The target was a MoaD/ThiS family protein from the TACK group: MIKVRFLGHLAAQFKEEMEFPEDKISVEGLLNRLNLREGPKITRANTLILVNGVEVSALKGDKTEVKAGDLITLIPISHGG

The starting antibody Fv, numbered sequentially along each chain (H: heavy, L: light, target residues unprefixed), was: VH: EVQLQQSGAELVKAGASVKLSCPASGLTIANYDMHWVKQRPEQGLEWIGRILPLVGDTKFDPKFQGKATITADTSSNTAYLQLSSLTSEDTAVYYCARTYRTAMGYWGQGTTLTVSS VL: DIQMTQSSSSFSVSLGDRVTITCKATEDIHGLLAWYQQKPGSAPRLLISGASTLATGVPSRFSGSGSGKDYTLSITSLQTEDVATYYCQQAYSSPPTFGGGTKLEIK

Folding the sequences together gives this model.
Amino acid sequence: MIKVRFLGHLAAQFKEEMEFPEDKISVEGLLNRLNLREGPKITRANTLILVNGVEVSALKGDKTEVKAGDLITLIPISHGG
Amino acid sequence: EVQLQQSGAELVKAGASVKLSCPASGLTIANYDMHWVKQRPEQGLEWIGRILPLVGDTKFDPKFQGKATITADTSSNTAYLQLSSLTSEDTAVYYCARTYRTAMGYWGQGTTLTVSS
Amino acid sequence: DIQMTQSSSSFSVSLGDRVTITCKATEDIHGLLAWYQQKPGSAPRLLISGASTLATGVPSRFSGSGSGKDYTLSITSLQTEDVATYYCQQAYSSPPTFGGGTKLEIK
């Protein structure tokens, strides 16, 4: 199981934590799966994405592989405006 | 009521550039991917690229890098496709589409582009 | 890039038939597959997202299934208005890619 933790308004939209029965998936693939819901797109521009506490820009970005046992944390970033 | 009302047919000469527009009404584009898709006669659908208008983030199929430029204006709720250095291979119908649940859920009617020598 | 293959380019079918259209990806796309219907002279219309979720206004005779690399679109009790070309499209990885299309023709 891949565990996803949601903060801020994402916790209200999804739940605080969800589990996905994937052996492995890319960060891009995981975001696209979360974006199956109707609504504004979750992106790396509006959301910090941590894989086991490490932000994906320090990894392989969208191509970062997430595996069963990993914890992904999604933290909304306030849009300036 | 929901419409992507694309700009009208274009007849342009080889070597020129063209800019196609995709104004949206009844739906907001700012926080959703706006895609452009090419369809030549008797051929399938080809993804050109997309933009996320609020951020300005774009991605393109490598085949269209250097050929296509995608922009958007959130204040007019409009996406644009510019094609440069036109050849006969660019003769096609061009569709814009807004995302719906990671798919292309709202489509424009298409703009026919004809490139003449 | 992930290639999408629809093995049949066309089918001749009869009204009332059950029709199954297949689509195969070169990699696991994790159920992130869409189906579109396109009639001559018209834009594509979204039928299904996420492999199996019907889009609003799509008749219940349409259904989608599949996982991994292999996906199907089914039409039960085929109607005259179902004469069209059907495309699959993966939404797992950029660039999103389309299958080559499957044209239905009523005999």

All structures and outcomes described here came from computation, and none from experiment.

The first variant combined L:H30→S and L:S94→E. The histidine had hydrogen-bonded to E22 and rested against I25, while the serine's backbone had bonded to E28. The modelled interface improved, and this variant became the reference on which further mutations were made. L:S30 only grazed E22, I25 and R33, and L:E94 kept the backbone bond while placing its negative charge near that of E28. These contacts did not explain the gain.

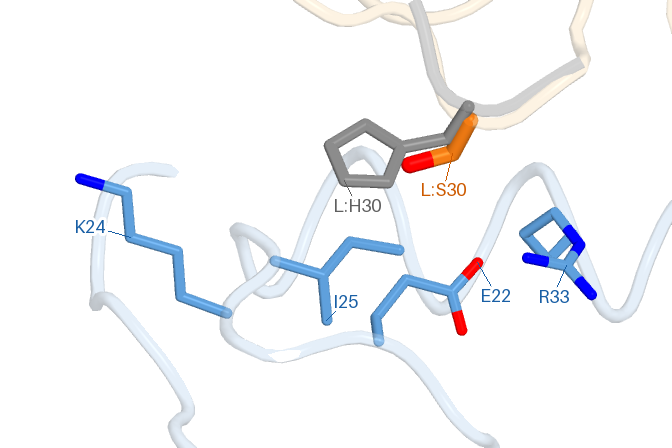
L:H30→S beside E22, K24, I25 and R33, with the old side chain gray, the new one orange and target residues blue. Only one of the repeated predictions is pictured each time, with dashes for its possible hydrogen bonds; some don't hold up in repeat predictions, and the text doesn't count them.

Next came H:L54→S and H:T99→E, at positions that had made no steady contact with the target. The result was a better predicted binder, and both mutations were carried forward. H:S54 remained unengaged, but H:E99 formed a salt bridge with K41, which no longer lay close to the positive H:R50, and H:L52 settled against T43. Better charge pairing around the lysine was the likely benefit, although neither mutation was tested alone.

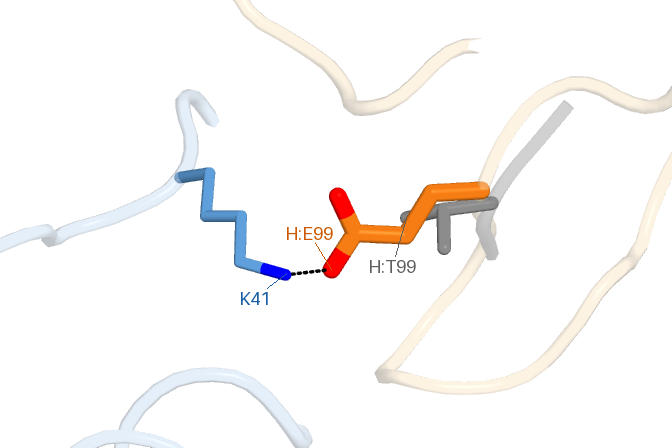
H:T99→E with the target's K41.

H:E99→D shortened that partner of K41, and L:S93→P replaced a serine lying against E28. The modelled interface deteriorated sharply, and the reference stayed. No reliable binding pose emerged, so there were no contacts to inspect. Aspartate may have fallen short of the lysine, or proline may have distorted CDR-L3.

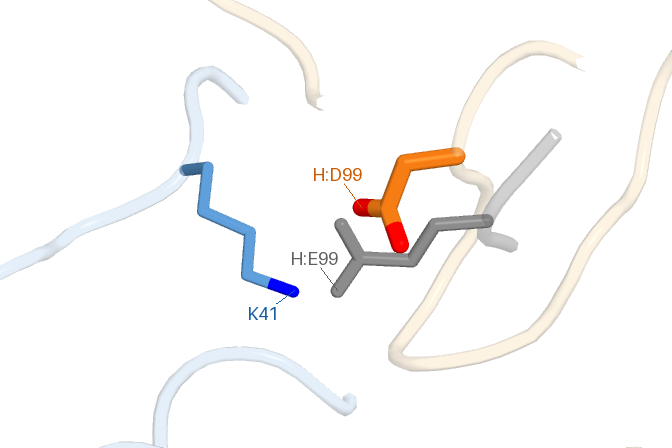
H:E99→D shown with K41.

H:L52→I altered the leucine touching T43, while L:E94→L removed the acid near E28. This variant was a poorer predicted binder and was set aside. L:L94 preserved the backbone bond, but H:I52 had no steady contact and H:V55 lost A45. Isoleucine branches closer to the backbone than leucine and may have fitted CDR-H2 less well; removing the apparent charge repulsion brought no net benefit.

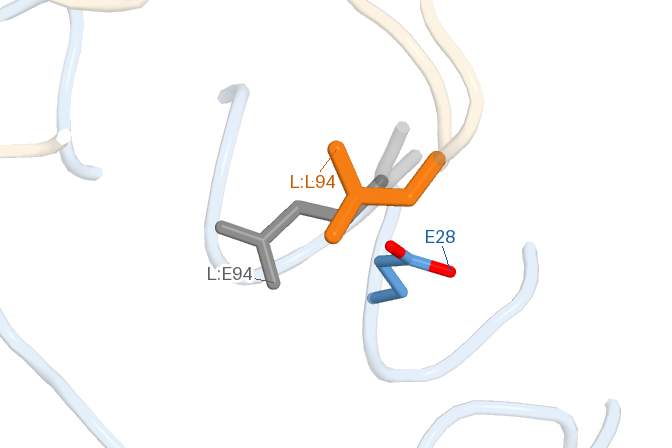
L:E94→L next to E28.

H:R101→I was paired with L:S30→W. The arginine had lain against L36 and E38, and the serine had brushed E22, I25 and R33. A much poorer predicted binder resulted, and neither mutation was kept. H:I101 met R37 and L:W30 covered E22 and I25, but the backbone bond from H:N31 to K41 vanished, as did the contacts of H:Y32 with P40 and L:S93 with E28. Such scattered losses suggested that the new side chains had shifted the whole fit.

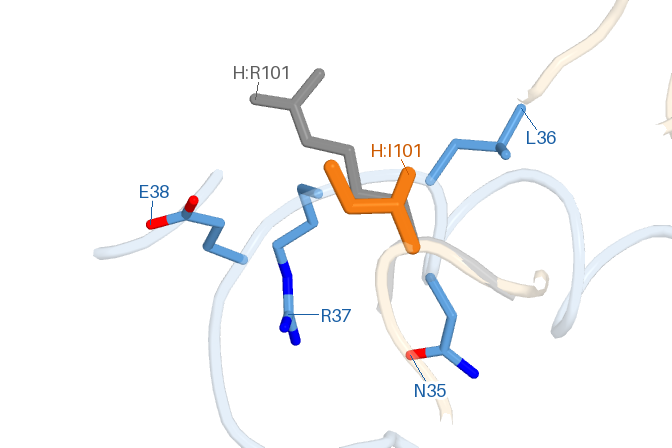
H:R101→I among N35, L36, R37 and E38.

Another variant took the same arginine from L36 and E38 with H:R101→F, and changed the neighbour of T43 with H:L52→R. It fell far below the reference as a predicted binder and yielded no trustworthy pose. A rigid, neutral ring may have been a poor substitute for a flexible cation beside E38, or the added charge in CDR-H2 may have been unwelcome near K41.

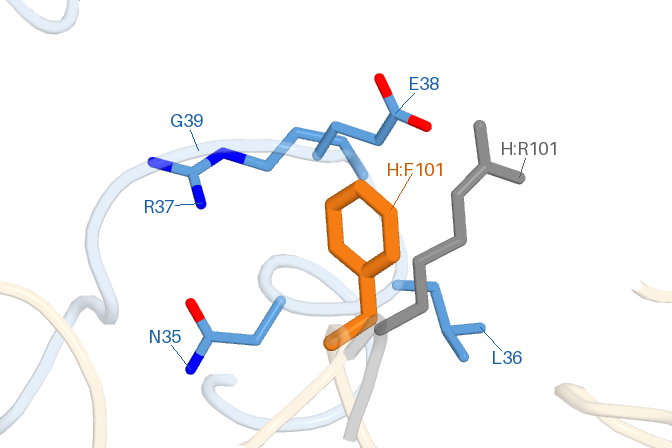
H:R101→F, laid onto the reference pose, with N35, L36, R37, E38 and G39.

L:G50→A and L:Y92→S followed. The glycine had only skimmed L36, whereas the tyrosine had covered I25 and G29, hydrogen-bonded to the side chain and backbone of S26, and bonded to N32 through its own backbone. The modelled interface deteriorated greatly, and the pair was dropped. L:A50 still skimmed L36, but L:S92 retained only the N32 bond; L:L32 also lost R33, and L:S93 lost E28. Removal of the tyrosine side chain was the likelier cause.

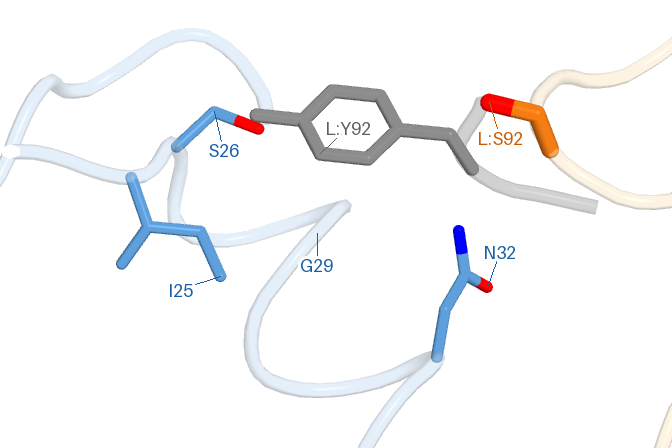
L:Y92→S with I25, S26, G29 and N32.

L:A91→S changed a residue whose backbone bonded to N32, and L:E94→S restored the original serine beside E28. The variant was a poorer predicted binder, so the reference stood. Both backbone bonds survived and H:K59 gained a salt bridge to D62, but L:S93 slipped off E28. The outcome was consistent with a useful role for L:E94, though the extra hydroxyl of L:S91 could equally have been responsible.

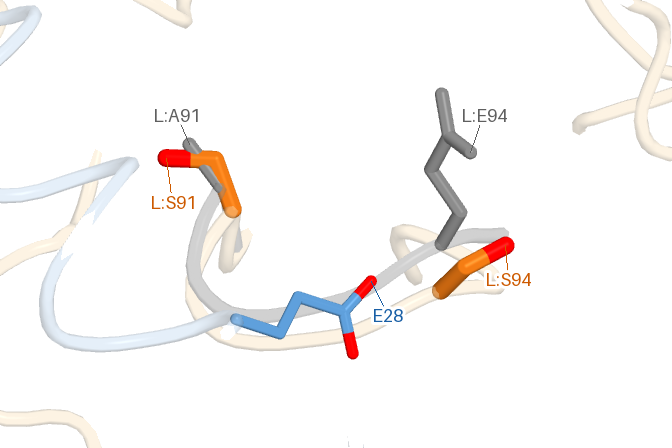
L:E94→S and L:A91→S, with E28 drawn.

H:T102→P replaced a threonine nestled against N32, N35 and L36, and L:P95→L replaced a proline with no lasting target contact. This made a far poorer predicted binder, without a dependable pose, and it was discarded. Proline restricts the backbone and lacks an amide hydrogen, so adding one to CDR-H3 or removing one from CDR-L3 could have reshaped either loop.

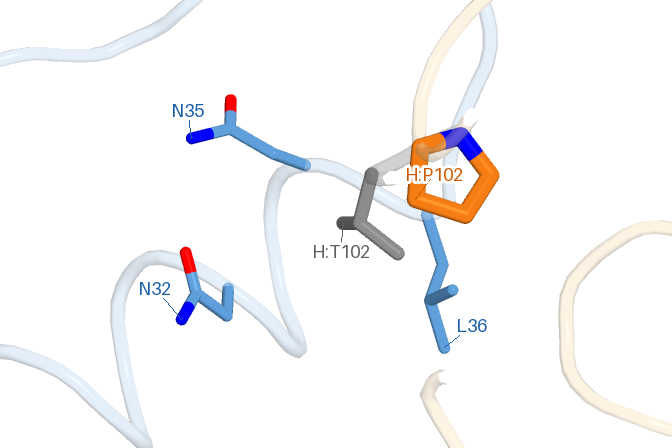
H:T102→P beside N32, N35 and L36.

L:Y92→F removed the hydroxyl from the tyrosine spanning I25, S26, G29 and N32, while L:S93→I enlarged the neighbour of E28. The modelled interface deteriorated severely, leaving the reference in place. Both new residues now lay by L36. L:S30 gained a hydrogen bond to R33, but H:T102 and L:A91 lost hold of N32. The hydroxyl's bonds to S26 may have fixed the loop's position, although the bulky isoleucine could also have displaced it.

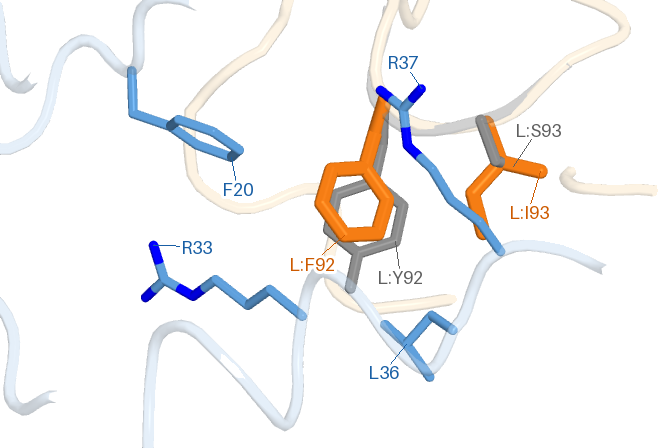
L:Y92→F and L:S93→I near F20, R33, L36 and R37, with the reference binder laid onto the new pose.

L:L32→V trimmed a leucine touching G29, N32, R33 and L36, and L:E94→R reversed the charge beside E28. The pair gave a much poorer predicted binder and was not retained. L:R94 formed salt bridges with E28 and D62, and L:S30 bonded to E22. However, L:V32 missed G29, H:N31 lost P40 and K41, and H:Y32 lost G39. The attractive new pairings apparently came at the expense of the heavy chain's seating.

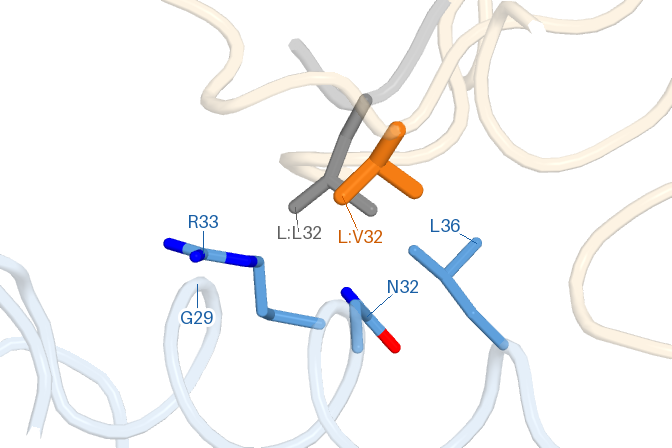
L:L32→V against G29, N32, R33 and L36.

H:N31→S altered a residue that touched P40 and shared a backbone hydrogen bond with K41, while L:S93→G removed the side chain resting on E28. The modelled interface was essentially unchanged in quality, and the reference was kept. H:S31 reproduced the asparagine's contacts, probably because they relied mainly on the backbone. L:G93 made only glancing contact with E28 and N32, and L:E94 no longer sat near the charge of E28.

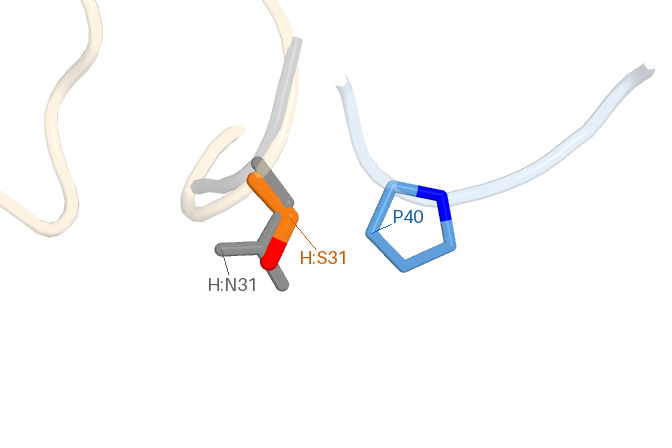
H:N31→S next to P40.

H:Y100→R and H:T102→N both lay in CDR-H3. The tyrosine had touched and hydrogen-bonded to E38, and the threonine had met N32, N35 and L36. This variant was a better predicted binder and became the reference. H:R100 formed a salt bridge with E38, while H:N102 kept the threonine's contacts and added a backbone-to-backbone bond with N35. H:R101 also reached R37 and the L:S30 backbone bonded to R33, though H:V55 lost A45. Charge pairing, a closer fit to the target's helix, or both could have explained the gain.

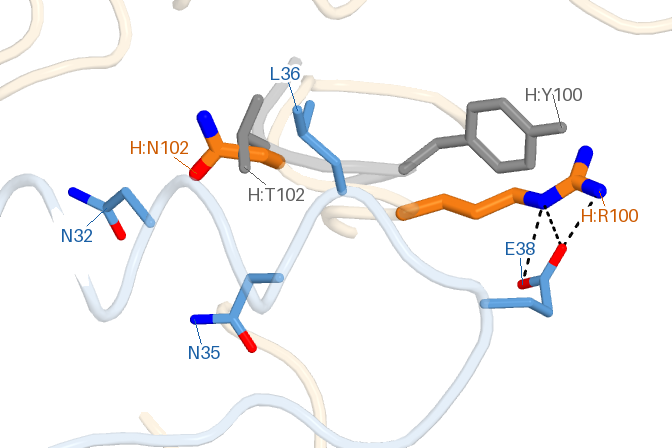
H:T102→N and H:Y100→R with N32, N35, L36 and E38.

L:G31→E replaced a glycine that grazed R33, and L:S93→A changed the serine against E28. Predicted binding stayed about level, so neither was adopted. L:E31 found no steady partner, and L:A93 lightly brushed E28, N32 and K63. As with glycine earlier, a small substitute for L:S93 seemed to be tolerated.

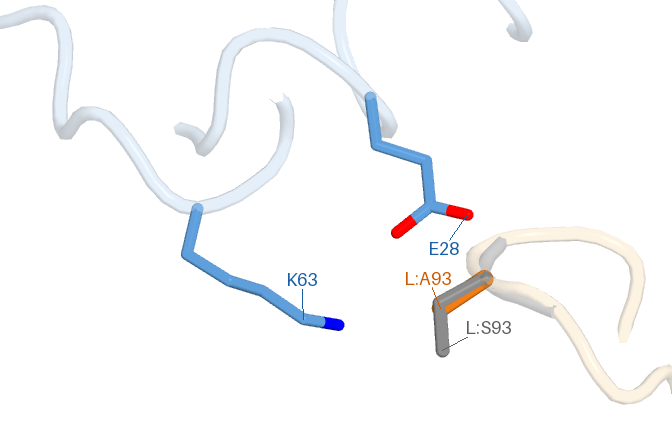
L:S93→A near E28 and K63.

L:L32→F enlarged the leucine lying across G29, N32, R33 and L36, and L:S93→T added a methyl group beside E28. The modelled interface deteriorated, and the reference held. L:T93 hydrogen-bonded to E28, but L:F32 lost G29, H:N102 no longer packed against N32 and N35, and L:S30 lost its bond to R33. The added bulk may have pushed neighbouring loops away from the helix.

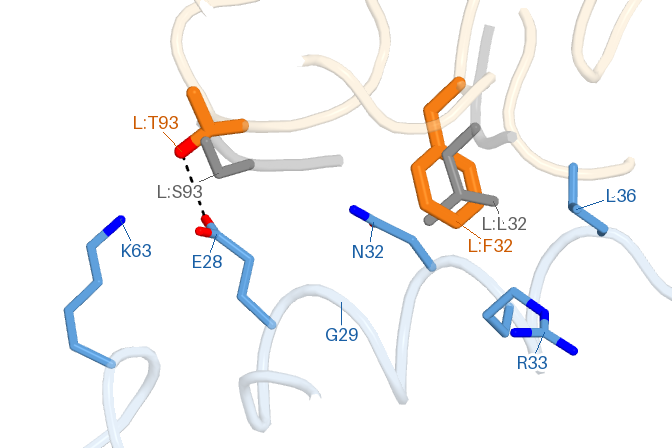
L:L32→F and L:S93→T with E28, G29, N32, R33, L36 and K63.

H:D33→E lengthened an acid salt-bridged to K41, and L:Y92→E replaced the tyrosine over I25, S26, G29 and N32. The variant was a far poorer predicted binder and was rejected. L:E92 kept only the backbone bond to N32. H:E33 still paired with K41, but H:E99 lost its salt bridge and H:R101 lost R37, while H:N102 traded packing against N32 for hydrogen bonds to the N32 backbone and K41. Both the missing ring and the rearrangement around the lysine plausibly contributed.

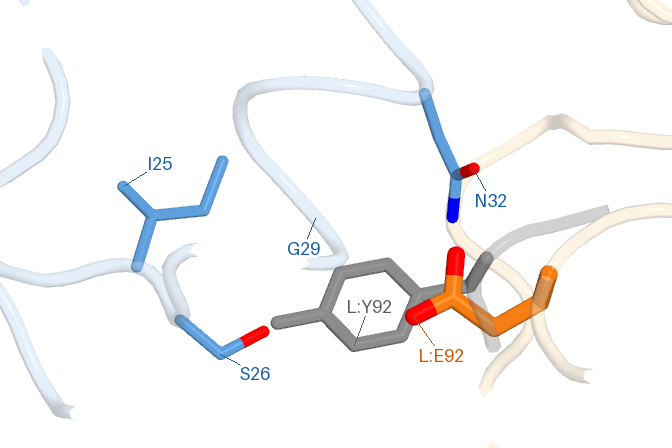
L:Y92→E beside I25, S26, G29 and N32.

The best design overall carried H:L54→S, H:T99→E, H:Y100→R, H:T102→N, L:H30→S and L:S94→E. It was a far better predicted binder than the starting Fv, and its sequence was: VH: EVQLQQSGAELVKAGASVKLSCPASGLTIANYDMHWVKQRPEQGLEWIGRILPSVGDTKFDPKFQGKATITADTSSNTAYLQLSSLTSEDTAVYYCARERRNAMGYWGQGTTLTVSS VL: DIQMTQSSSSFSVSLGDRVTITCKATEDISGLLAWYQQKPGSAPRLLISGASTLATGVPSRFSGSGSGKDYTLSITSLQTEDVATYYCQQAYSEPPTFGGGTKLEIK

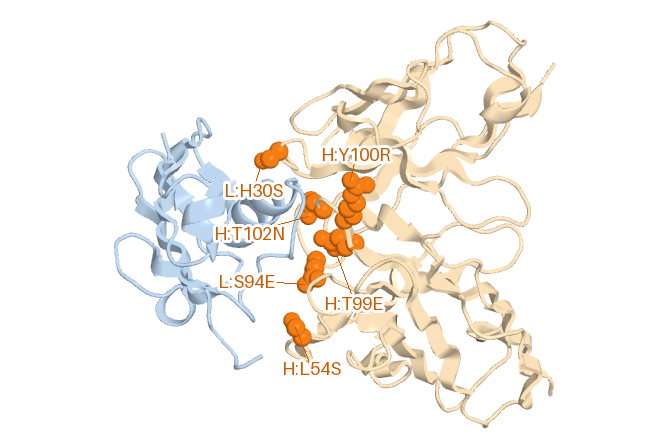
The final complex, with the target pale blue, the binder pale orange and side chains that differ from the start as orange spheres.

Against the target's loop from E38 to K41, the predictions favored complementary charges: H:D33 and H:E99 around K41, and H:R100 and H:R101 by E38, with H:N31 and H:Y32 lying against P40. Along the helix and the strand before it, they favored a medium-sized hydrophobic side chain at L:L32, a compact polar one at H:N102, and backbone bonds to E28, N32 and N35. L:Y92 supplied both a ring for I25 and G29 and a hydroxyl for S26, and every variant that replaced it fared far worse. Variants that gave up L:E94 also fared worse, for reasons the contacts left unclear.

Because mutations always came in pairs, these individual preferences remained inferences. The predictions tolerated small replacements at H:N31 and L:S93, but weighed against bulk at L:S93, resizing L:L32, replacing H:L52, making H:R101 hydrophobic, and adding or removing prolines in the CDR3 loops. They favored new salt bridges and hydrogen bonds only when both chains stayed seated on the target.